# Mutations in a nanobody designed against a phage integrase

The target is a phage integrase from Hyphomicrobiales, possibly a single domain of it.

Target sequence: MENRHPMRSDDFSRYVVKHPASGIYRYYRRVPTVVAHLDKRAHVKKSLKTKDLKTALERAEQVHEAAENFWRALLAGNNNEHAFARY

Starting nanobody (VHH), numbered sequentially along the chain: QVQLQESGGGLVQAGGSLRLSCAASGNTSSIAIMGWYRQAPGKERELVASITTGGLTNYADSVKGRFTISRDNAKNTVYLQMNSLKPEDTAVYYCAALNYKNLFSDGGPDDPYDYWGQGTQVTVSS

This is the structural model for those sequences.
């Protein structure tokens, strides 16, 4: 029973990590435990293609929403056959 | 496979407006983010605007307040309304789409988007 989805936290900014050599930001996080049985990657990362923190956060919010939707669809398919199938 | 078809480019006077369209076809349910990039001669390709399937938008600072990205879910089409155009907006504009499958590359190369259109020229004359 999921009274809450752990991926709906508003603090996605904690996943925004700066590459120290290049200054390019990336979205980096561990695959949430709740979906680890469906998504076997240990961590996920996506370059945000910018050295500007404000821009990085705006892009990260989009990546975060996409990731949460993807994992939510996986859980829904496992429970009731409505998921994005072919990820 | 996803195919992207841009339209709406052309020549316009400074201060004018254009509306670009990008129609997606093929496996469109797999698309997580769509957007517009532009590339002027001798410059790197840059993100202009992007939109998620949930409607969350993002804009480059240089276009905020002048450009609006939107989507029509029924047509799998995104639009870029470009107002108050400046000569600096002159570029080839590319539609791009990111597949959920490639949202993340664990240890892979750092690629922004999986699918790209052919590009449409926008020229803003003074």
């Amino acid at each position: 029973m999921e009274n809450r989805h752990p991926m709906r936290s508003d603090d996605f900014s904690r996943y925004v990590v700066k590459h120290p050599a290049s200054g390019i930001y990336r979205y980096y996080r561990r695959v949430p435990t709740v979906v680890a049985h469906l998504d076997k990657r240990a961590h996920v990362k996506k370059s945000l293609k910018t050295k500007d923190l404000k821009t990085a956060l705006e892009r990260a919010e989009q990546v975060h929403e996409a990731a949460e939707n993807f994992w939510r669809a996986l859980l829904a398919g496992n429970n009731n056959e409505h998921a994005f199938a072919r990820y | 496979q996803v195919q992207l078809q841009e339209s709406g480019g052309g020549l316009v006077q400074a201060g004018g407006s254009l509306r670009l369209s990008c129609a997606a076809s093929g496996n469109t349910s797999s698309i997580a983010i769509m957007g517009w990039y532009r590339q002027a001669p001798g410059k790197e390709r840059e993100l202009v605007a992007s939109i998620t399937t949930g409607g969350l938008t993002n804009y480059a600072d240089s276009v905020k307040g002048r450009f609006t990205i939107s989507r029509d879910n029924a047509k799998n089409t995104v639009y870029l309304q470009m107002n108050s155009l400046k000569p600096e907006d002159t570029a080839v504009y590319y539609c791009a789409a990111l597949n959920y499958k490639n949202l993340f590359s664990d240890g892979g190369p750092d690629d922004p988007y999986d699918y790209w259109g052919q590009g449409t020229q926008v020229t803003v004359s003074s």

All structures and binding outcomes described here are computer predictions rather than measurements.

## L56G, N99D and D106S

The L56G/N99D/D106S mutant is expected to be a weaker binder than the starting design, which remains the running best. Binder L56, in CDR2, originally lies against target helix residues E61, Q62 and E65, with a backbone hydrogen bond to Q62. In CDR3, N99 has no stable contact and D106 only grazes the target. The mutant cannot be placed reliably, so loss of the leucine side chain is a plausible but unproven cause.

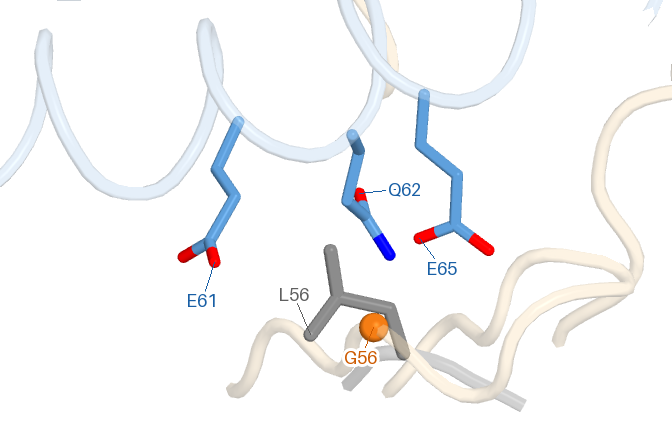
The L56G site beside target E61, Q62 and E65, with the old side chain in gray, the new residue in orange and target residues in blue. In every panel, a dashed line is a polar contact in that particular model; some don't hold up in repeat predictions, and the text doesn't count them.

## Y100F and D111G

Combining Y100F with D111G is expected to give a weaker binder. Binder Y100, in CDR3, rests on target A66, F70 and F84, whereas phenylalanine, lacking the hydroxyl, keeps only A66 and F70. D111G removes a negative charge at the fringe of target K46 and may loosen the loop. Either mutation could be responsible.

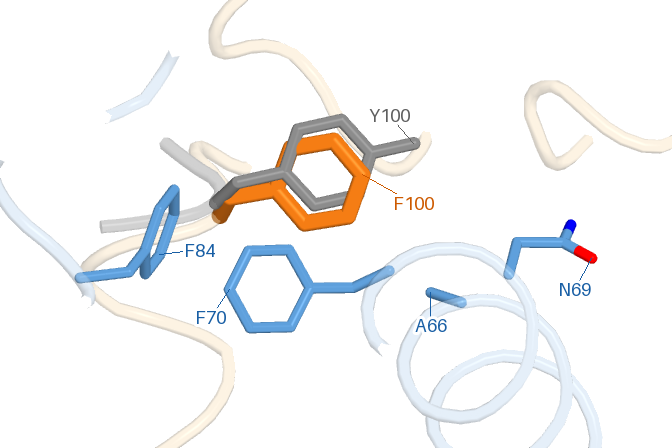
Y100F with target A66, N69, F70 and F84.

## G107S and P112A

With G107S and P112A, the nanobody is expected to bind about as well as the running best, which is retained. Binder position 107 has no persistent contact in either form. Binder P112 makes a backbone hydrogen bond to target K46 and leans on K49; alanine keeps neither contact, and the binding pose moves. The proline therefore appears replaceable.

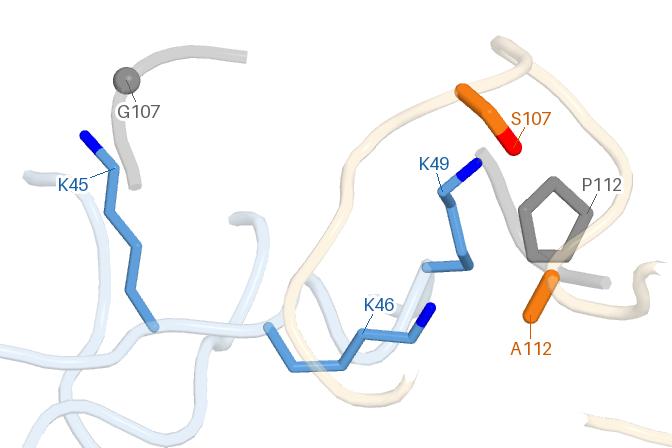
P112A and G107S with target K45, K46 and K49.

## T52D and P112L

The T52D/P112L mutant is expected to be a much weaker binder. In the running best, CDR2 residue T52 sits against target Q62 and E65 and hydrogen-bonds to E65. No dependable structure emerges for the mutant, but aspartate here would likely be repelled by that glutamate. Leucine at binder position 112 may also disturb the contacts with target K46 and K49.

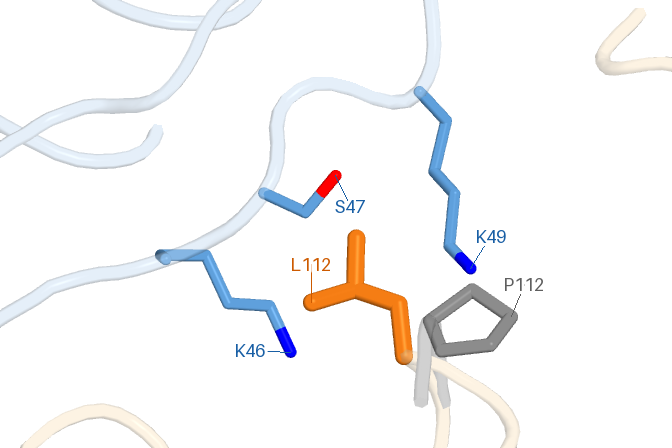
P112L overlaid on the running best's pose, near target K46, S47 and K49.

## L103Q and F104I

A much weaker binder is expected from L103Q with F104I. These CDR3 residues form a hydrophobic patch, with L103 covering target V63, A66 and A67 and F104 meeting target V44 and A67. Glutamine would bring a polar amide to this nonpolar surface, and isoleucine lacks the reach of the ring. Both explanations are inferences, as the mutant's position on the target is uncertain.

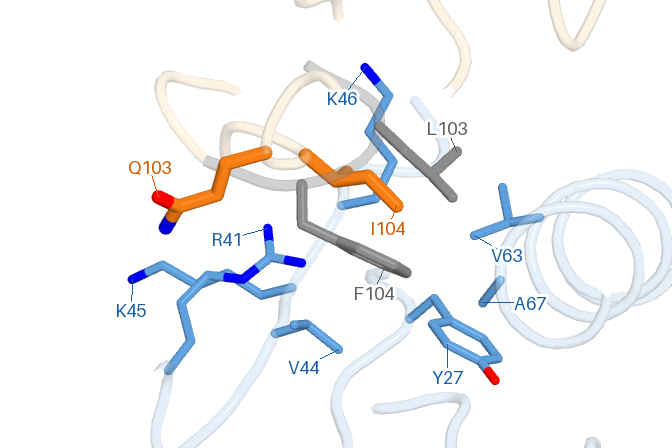
F104I and L103Q superimposed on the earlier pose, among target residues including V44, V63 and A67.

## I51H and T52K

Introducing I51H and T52K is expected to make the nanobody a far weaker binder. Binder I51 only skims target Q62, while T52 supplies the hydrogen bond to target E65. Lysine might seem a good partner for that glutamate, yet no credible complex results. Since mutants with either charge at position 52 fare badly, the site may need threonine's small size, although histidine at 51 could separately disturb the nanobody's fold.

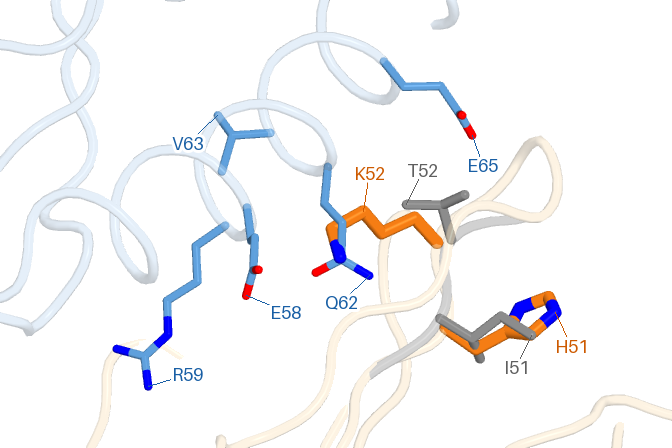
T52K and I51H mapped onto the earlier pose, with target E58, R59, Q62, V63 and E65.

## N99R and P112Y

The N99R/P112Y mutant is expected to be a stronger binder and becomes the running best. Where proline met only target K46 and K49, Y112 spreads across K46, L48, K49 and R59. An aromatic ring suits leucine and the long aliphatic stems of lysine and arginine. Binder R99 merely brushes target Y87, so tyrosine is the likelier contributor, though it is not tested alone.

Elsewhere, binder I33 gains contact with target V63, and binder P109 forms a backbone hydrogen bond to target K49. The binder gives up the backbone hydrogen bond from G54 to target E65 and the salt bridge from K64 to target E58.

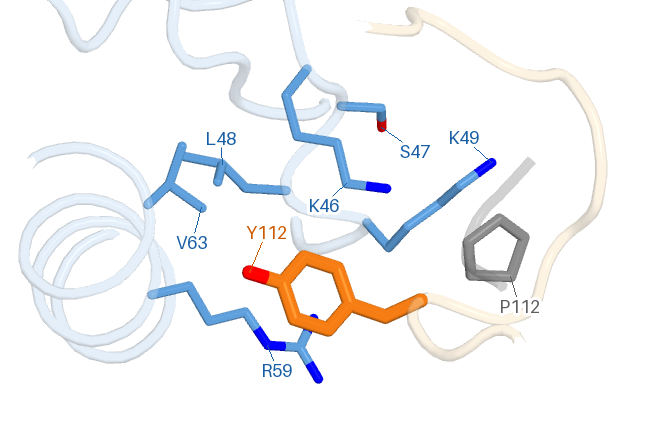
P112Y with target K46, S47, L48, K49, R59 and V63.

## L56Y, Y100W and L103N

Together, L56Y, Y100W and L103N are expected to yield a much weaker binder than the new running best. The binder acquires larger side chains at position 56, facing target E61, Q62 and E65, and at 100, facing target A66, F70 and F84. Asparagine also replaces the leucine covering target V63 and A66. Crowding and lost hydrophobic contact are both possible, but there is no trustworthy pose to distinguish them.

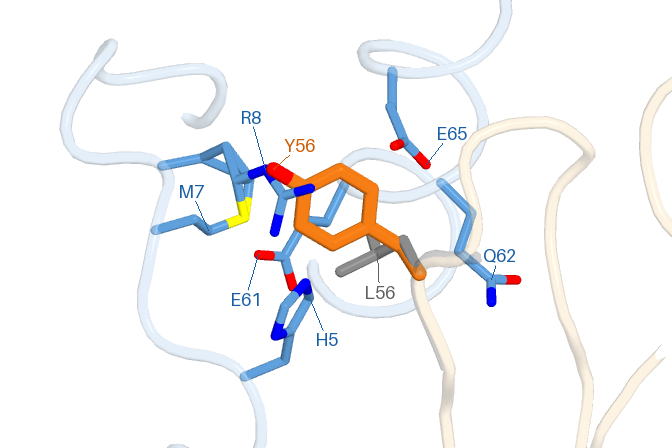
L56Y overlaid on the earlier pose, with target H5, M7, R8, E61, Q62 and E65.

## Y100D and Y112R

The mutant carrying Y100D and Y112R is expected to be a far weaker binder. It loses two CDR3 rings, one beside target F70 and the other among target K46, K49 and R59. Arginine would put a positive charge into that already basic patch, which suggests repulsion. The mutant has no well-defined pose, and aspartate's share of the effect is unknown.

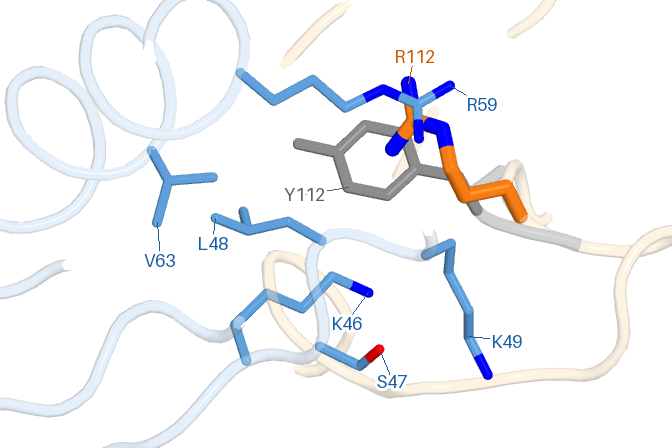
Y112R placed on the earlier pose, near target K46, L48, K49 and R59.

## Y100E and K101S

Pairing Y100E with K101S is expected to produce a stronger binder, and both mutations are carried forward. Binder E100 keeps contact with target F70 but loses A66 and F84, while S101 drops the lysine's glancing contact with target Y87. These contacts do not explain the gain. They do show that position 100 need not be aromatic in this background.

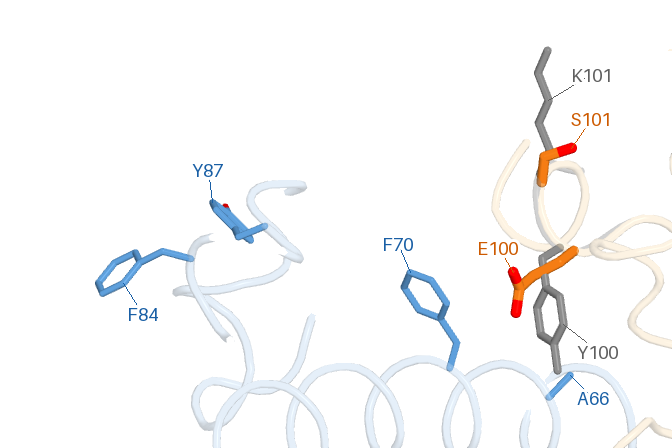
Y100E and K101S with target A66, F70, F84 and Y87.

## L56G and D110R

The L56G/D110R mutant is expected to be a weaker binder. Glycine makes a backbone hydrogen bond to target E65 but forfeits leucine's contacts along E61, Q62 and E65. New contacts from binder I33, L47 and S50 to target A66, E58 and Q62, respectively, apparently do not compensate. Both mutants containing L56G lose ground, which points to the leucine, although here binder R110 also brings a like charge near target K49.

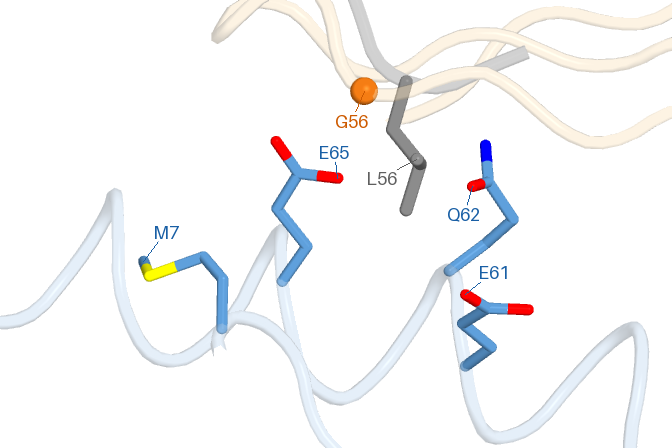
L56G with target M7, E61, Q62 and E65.

## T28I, T53M and G108S

Little change in binding is expected from T28I, T53M and G108S, so the running best stands. Binder positions 28 in CDR1 and 53 in CDR2 have no lasting target contact before or after mutation. In CDR3, S108 turns a marginal contact with target K49 into a backbone hydrogen bond, without evident net benefit.

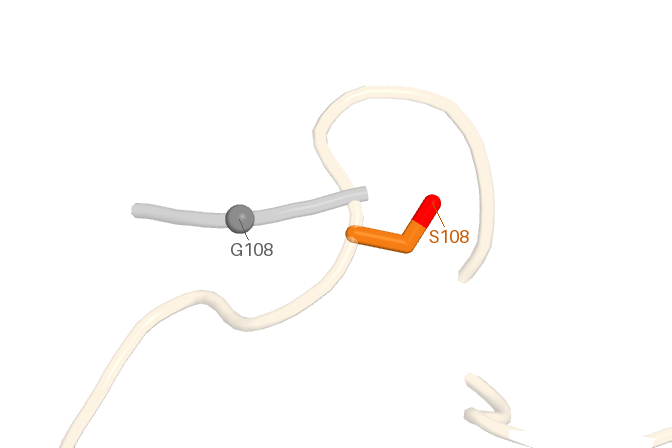
G108S, with no target residue near enough to be drawn.

## L56Y and D106G

With L56Y and D106G, the nanobody is expected to be a much weaker binder. Y56 hydrogen-bonds to target E61 and lies against E61 and E65, but no longer holds Q62. Its CDR2 neighbours suffer too: S50 loses its backbone hydrogen bond to target Q62, and T52 loses both its Q62 contact and its hydrogen bond to E65. The larger ring may be displacing the loop.

D106G meanwhile exchanges a salt bridge with target R26 and packing against K45 for main-chain hydrogen bonds with K45 and S47, so the cost cannot be assigned to tyrosine alone.

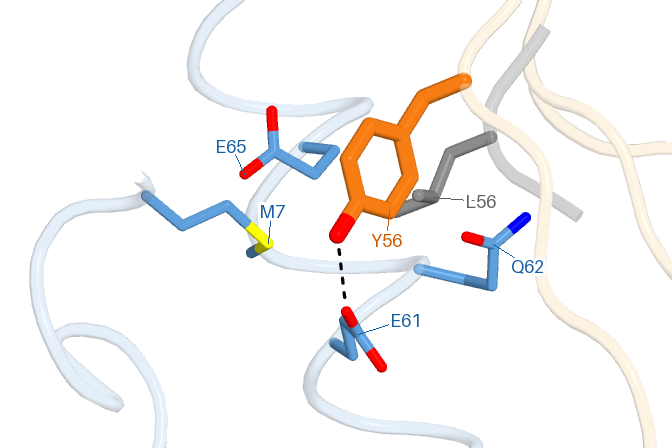
L56Y with target M7, E61, Q62 and E65.

## S50L and G54Y

S50L and G54Y are expected to leave a far weaker binder. Binder S50 holds target Q62 through both backbone and side-chain hydrogen bonds, and leucine is bulkier and has no hydroxyl. Binder G54 lies at the edge of target E65 and N69, where a ring may not fit. The mutant finds no convincing placement, and either CDR2 mutation could account for that.

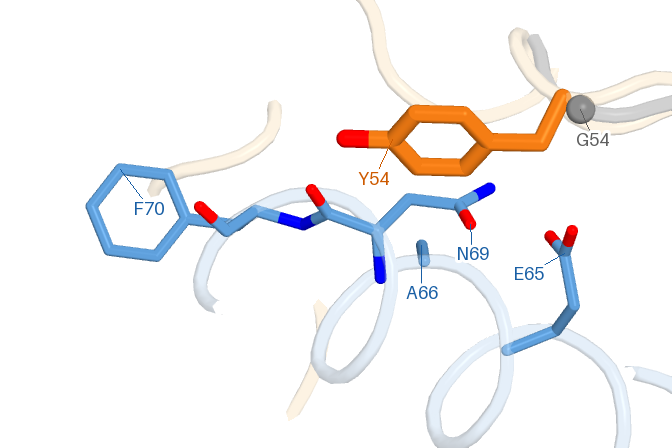
G54Y superimposed on the earlier pose, with target E65, A66, N69 and F70.

## G54M and D111N

The G54M/D111N mutant is expected to be a much weaker binder. Methionine settles against target E65 and N69, binder N111 stays in light contact with target K49, and binder G108 gains a backbone hydrogen bond to that lysine. The contacts thus leave the decline unexplained. CDR2 may need glycine's backbone freedom, or the charge of D111 may help near the target's lysines.

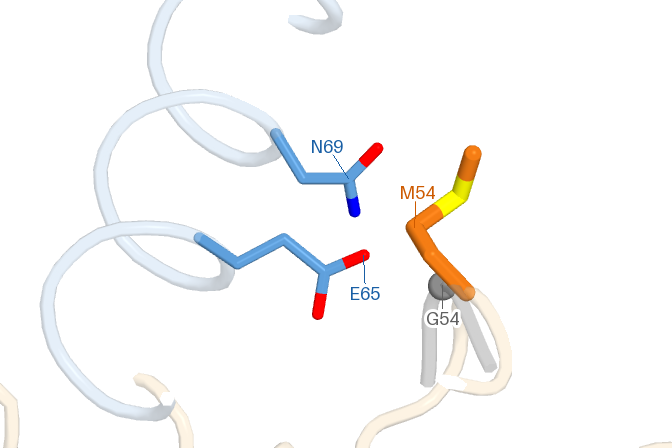
G54M with target E65 and N69.

## L56F and L98N

A far weaker binder is expected when L56F accompanies L98N. Binder L98, in CDR3, normally rests against target K46, a contact that polar asparagine may not sustain. Phenylalanine at binder position 56 may crowd the target helix around Q62. No reliable pose is available, but every mutant with a ring at 56 fares very poorly, always in the company of other mutations.

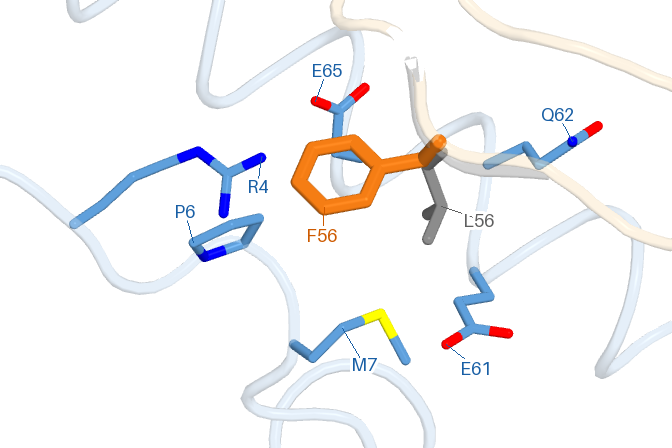
L56F mapped onto the earlier pose, with target R4, P6, M7, E61, Q62 and E65.

## S30R, T53M and G108S

The S30R/T53M/G108S mutant is expected to be a stronger binder and replaces the running best. In CDR1, R30 just reaches target N69, F70 and A73, where serine had no regular contact. Binder M53 makes no stable contact, and S108 only grazes target K49. Elsewhere, binder F104 trades target R41 for Y27 and K45, L103 leaves target V63, and N102 loses a backbone hydrogen bond to target K46.

Because T53M and G108S make little difference alongside T28I, S30R is the likeliest source of the gain, although its light contacts offer no clear mechanism.

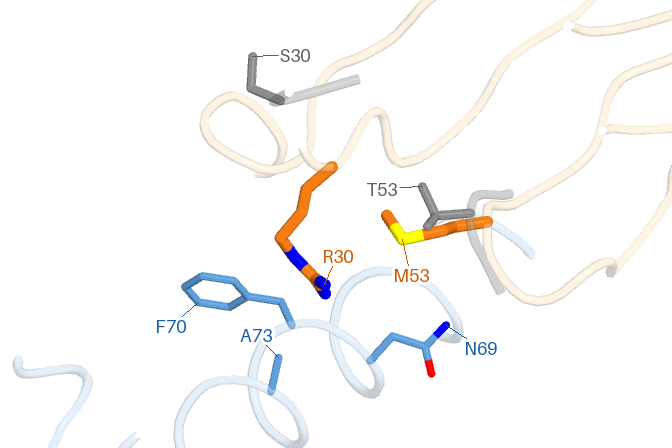
S30R and T53M with target N69, F70 and A73.

## The final design

The best design overall carries S30R, T53M, N99R, Y100E, K101S, G108S and P112Y. It is expected to be a much stronger binder than the starting nanobody, and its interface is predicted with confidence.

Final sequence: QVQLQESGGGLVQAGGSLRLSCAASGNTSRIAIMGWYRQAPGKERELVASITMGGLTNYADSVKGRFTISRDNAKNTVYLQMNSLKPEDTAVYYCAALRESNLFSDGSPDDYYDYWGQGTQVTVSS

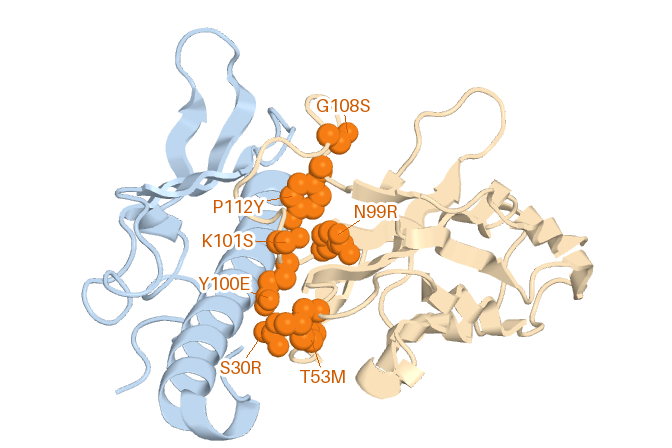
The whole final complex, with the target in pale blue, the binder in pale orange and side chains that differ from the start as orange spheres.

## What the predictions favor

Against target E61, Q62 and E65, the predictions favor a closely fitted CDR2: small hydroxyl side chains at 50 and 52, glycine at 54 and leucine at 56. Binder I33 and N58 flank this site, and the framework adds a hydrogen bond from Y37 to target R59 and a salt bridge from D61 to target K54.

In CDR3, they favor hydrophobic L103 and F104 over target Y27, V44, A66 and A67, with L98 beside target K46 and tyrosine at 112 across target K46, L48, K49, R59 and V63. Binder position 100 accepts glutamate when paired with S101, and arginine at 30 probably helps at the rim.

The changes to avoid, as inferred from combined mutations, are charge at binder position 52, bulk at 50 or 54, glycine or a ring at 56, polar residues at 98 or 103, and added positive charge facing target K46 and K49. New contacts alone do not ensure stronger predicted binding, particularly when they come at the expense of the CDR2 hydrogen bonds to target Q62 and E65.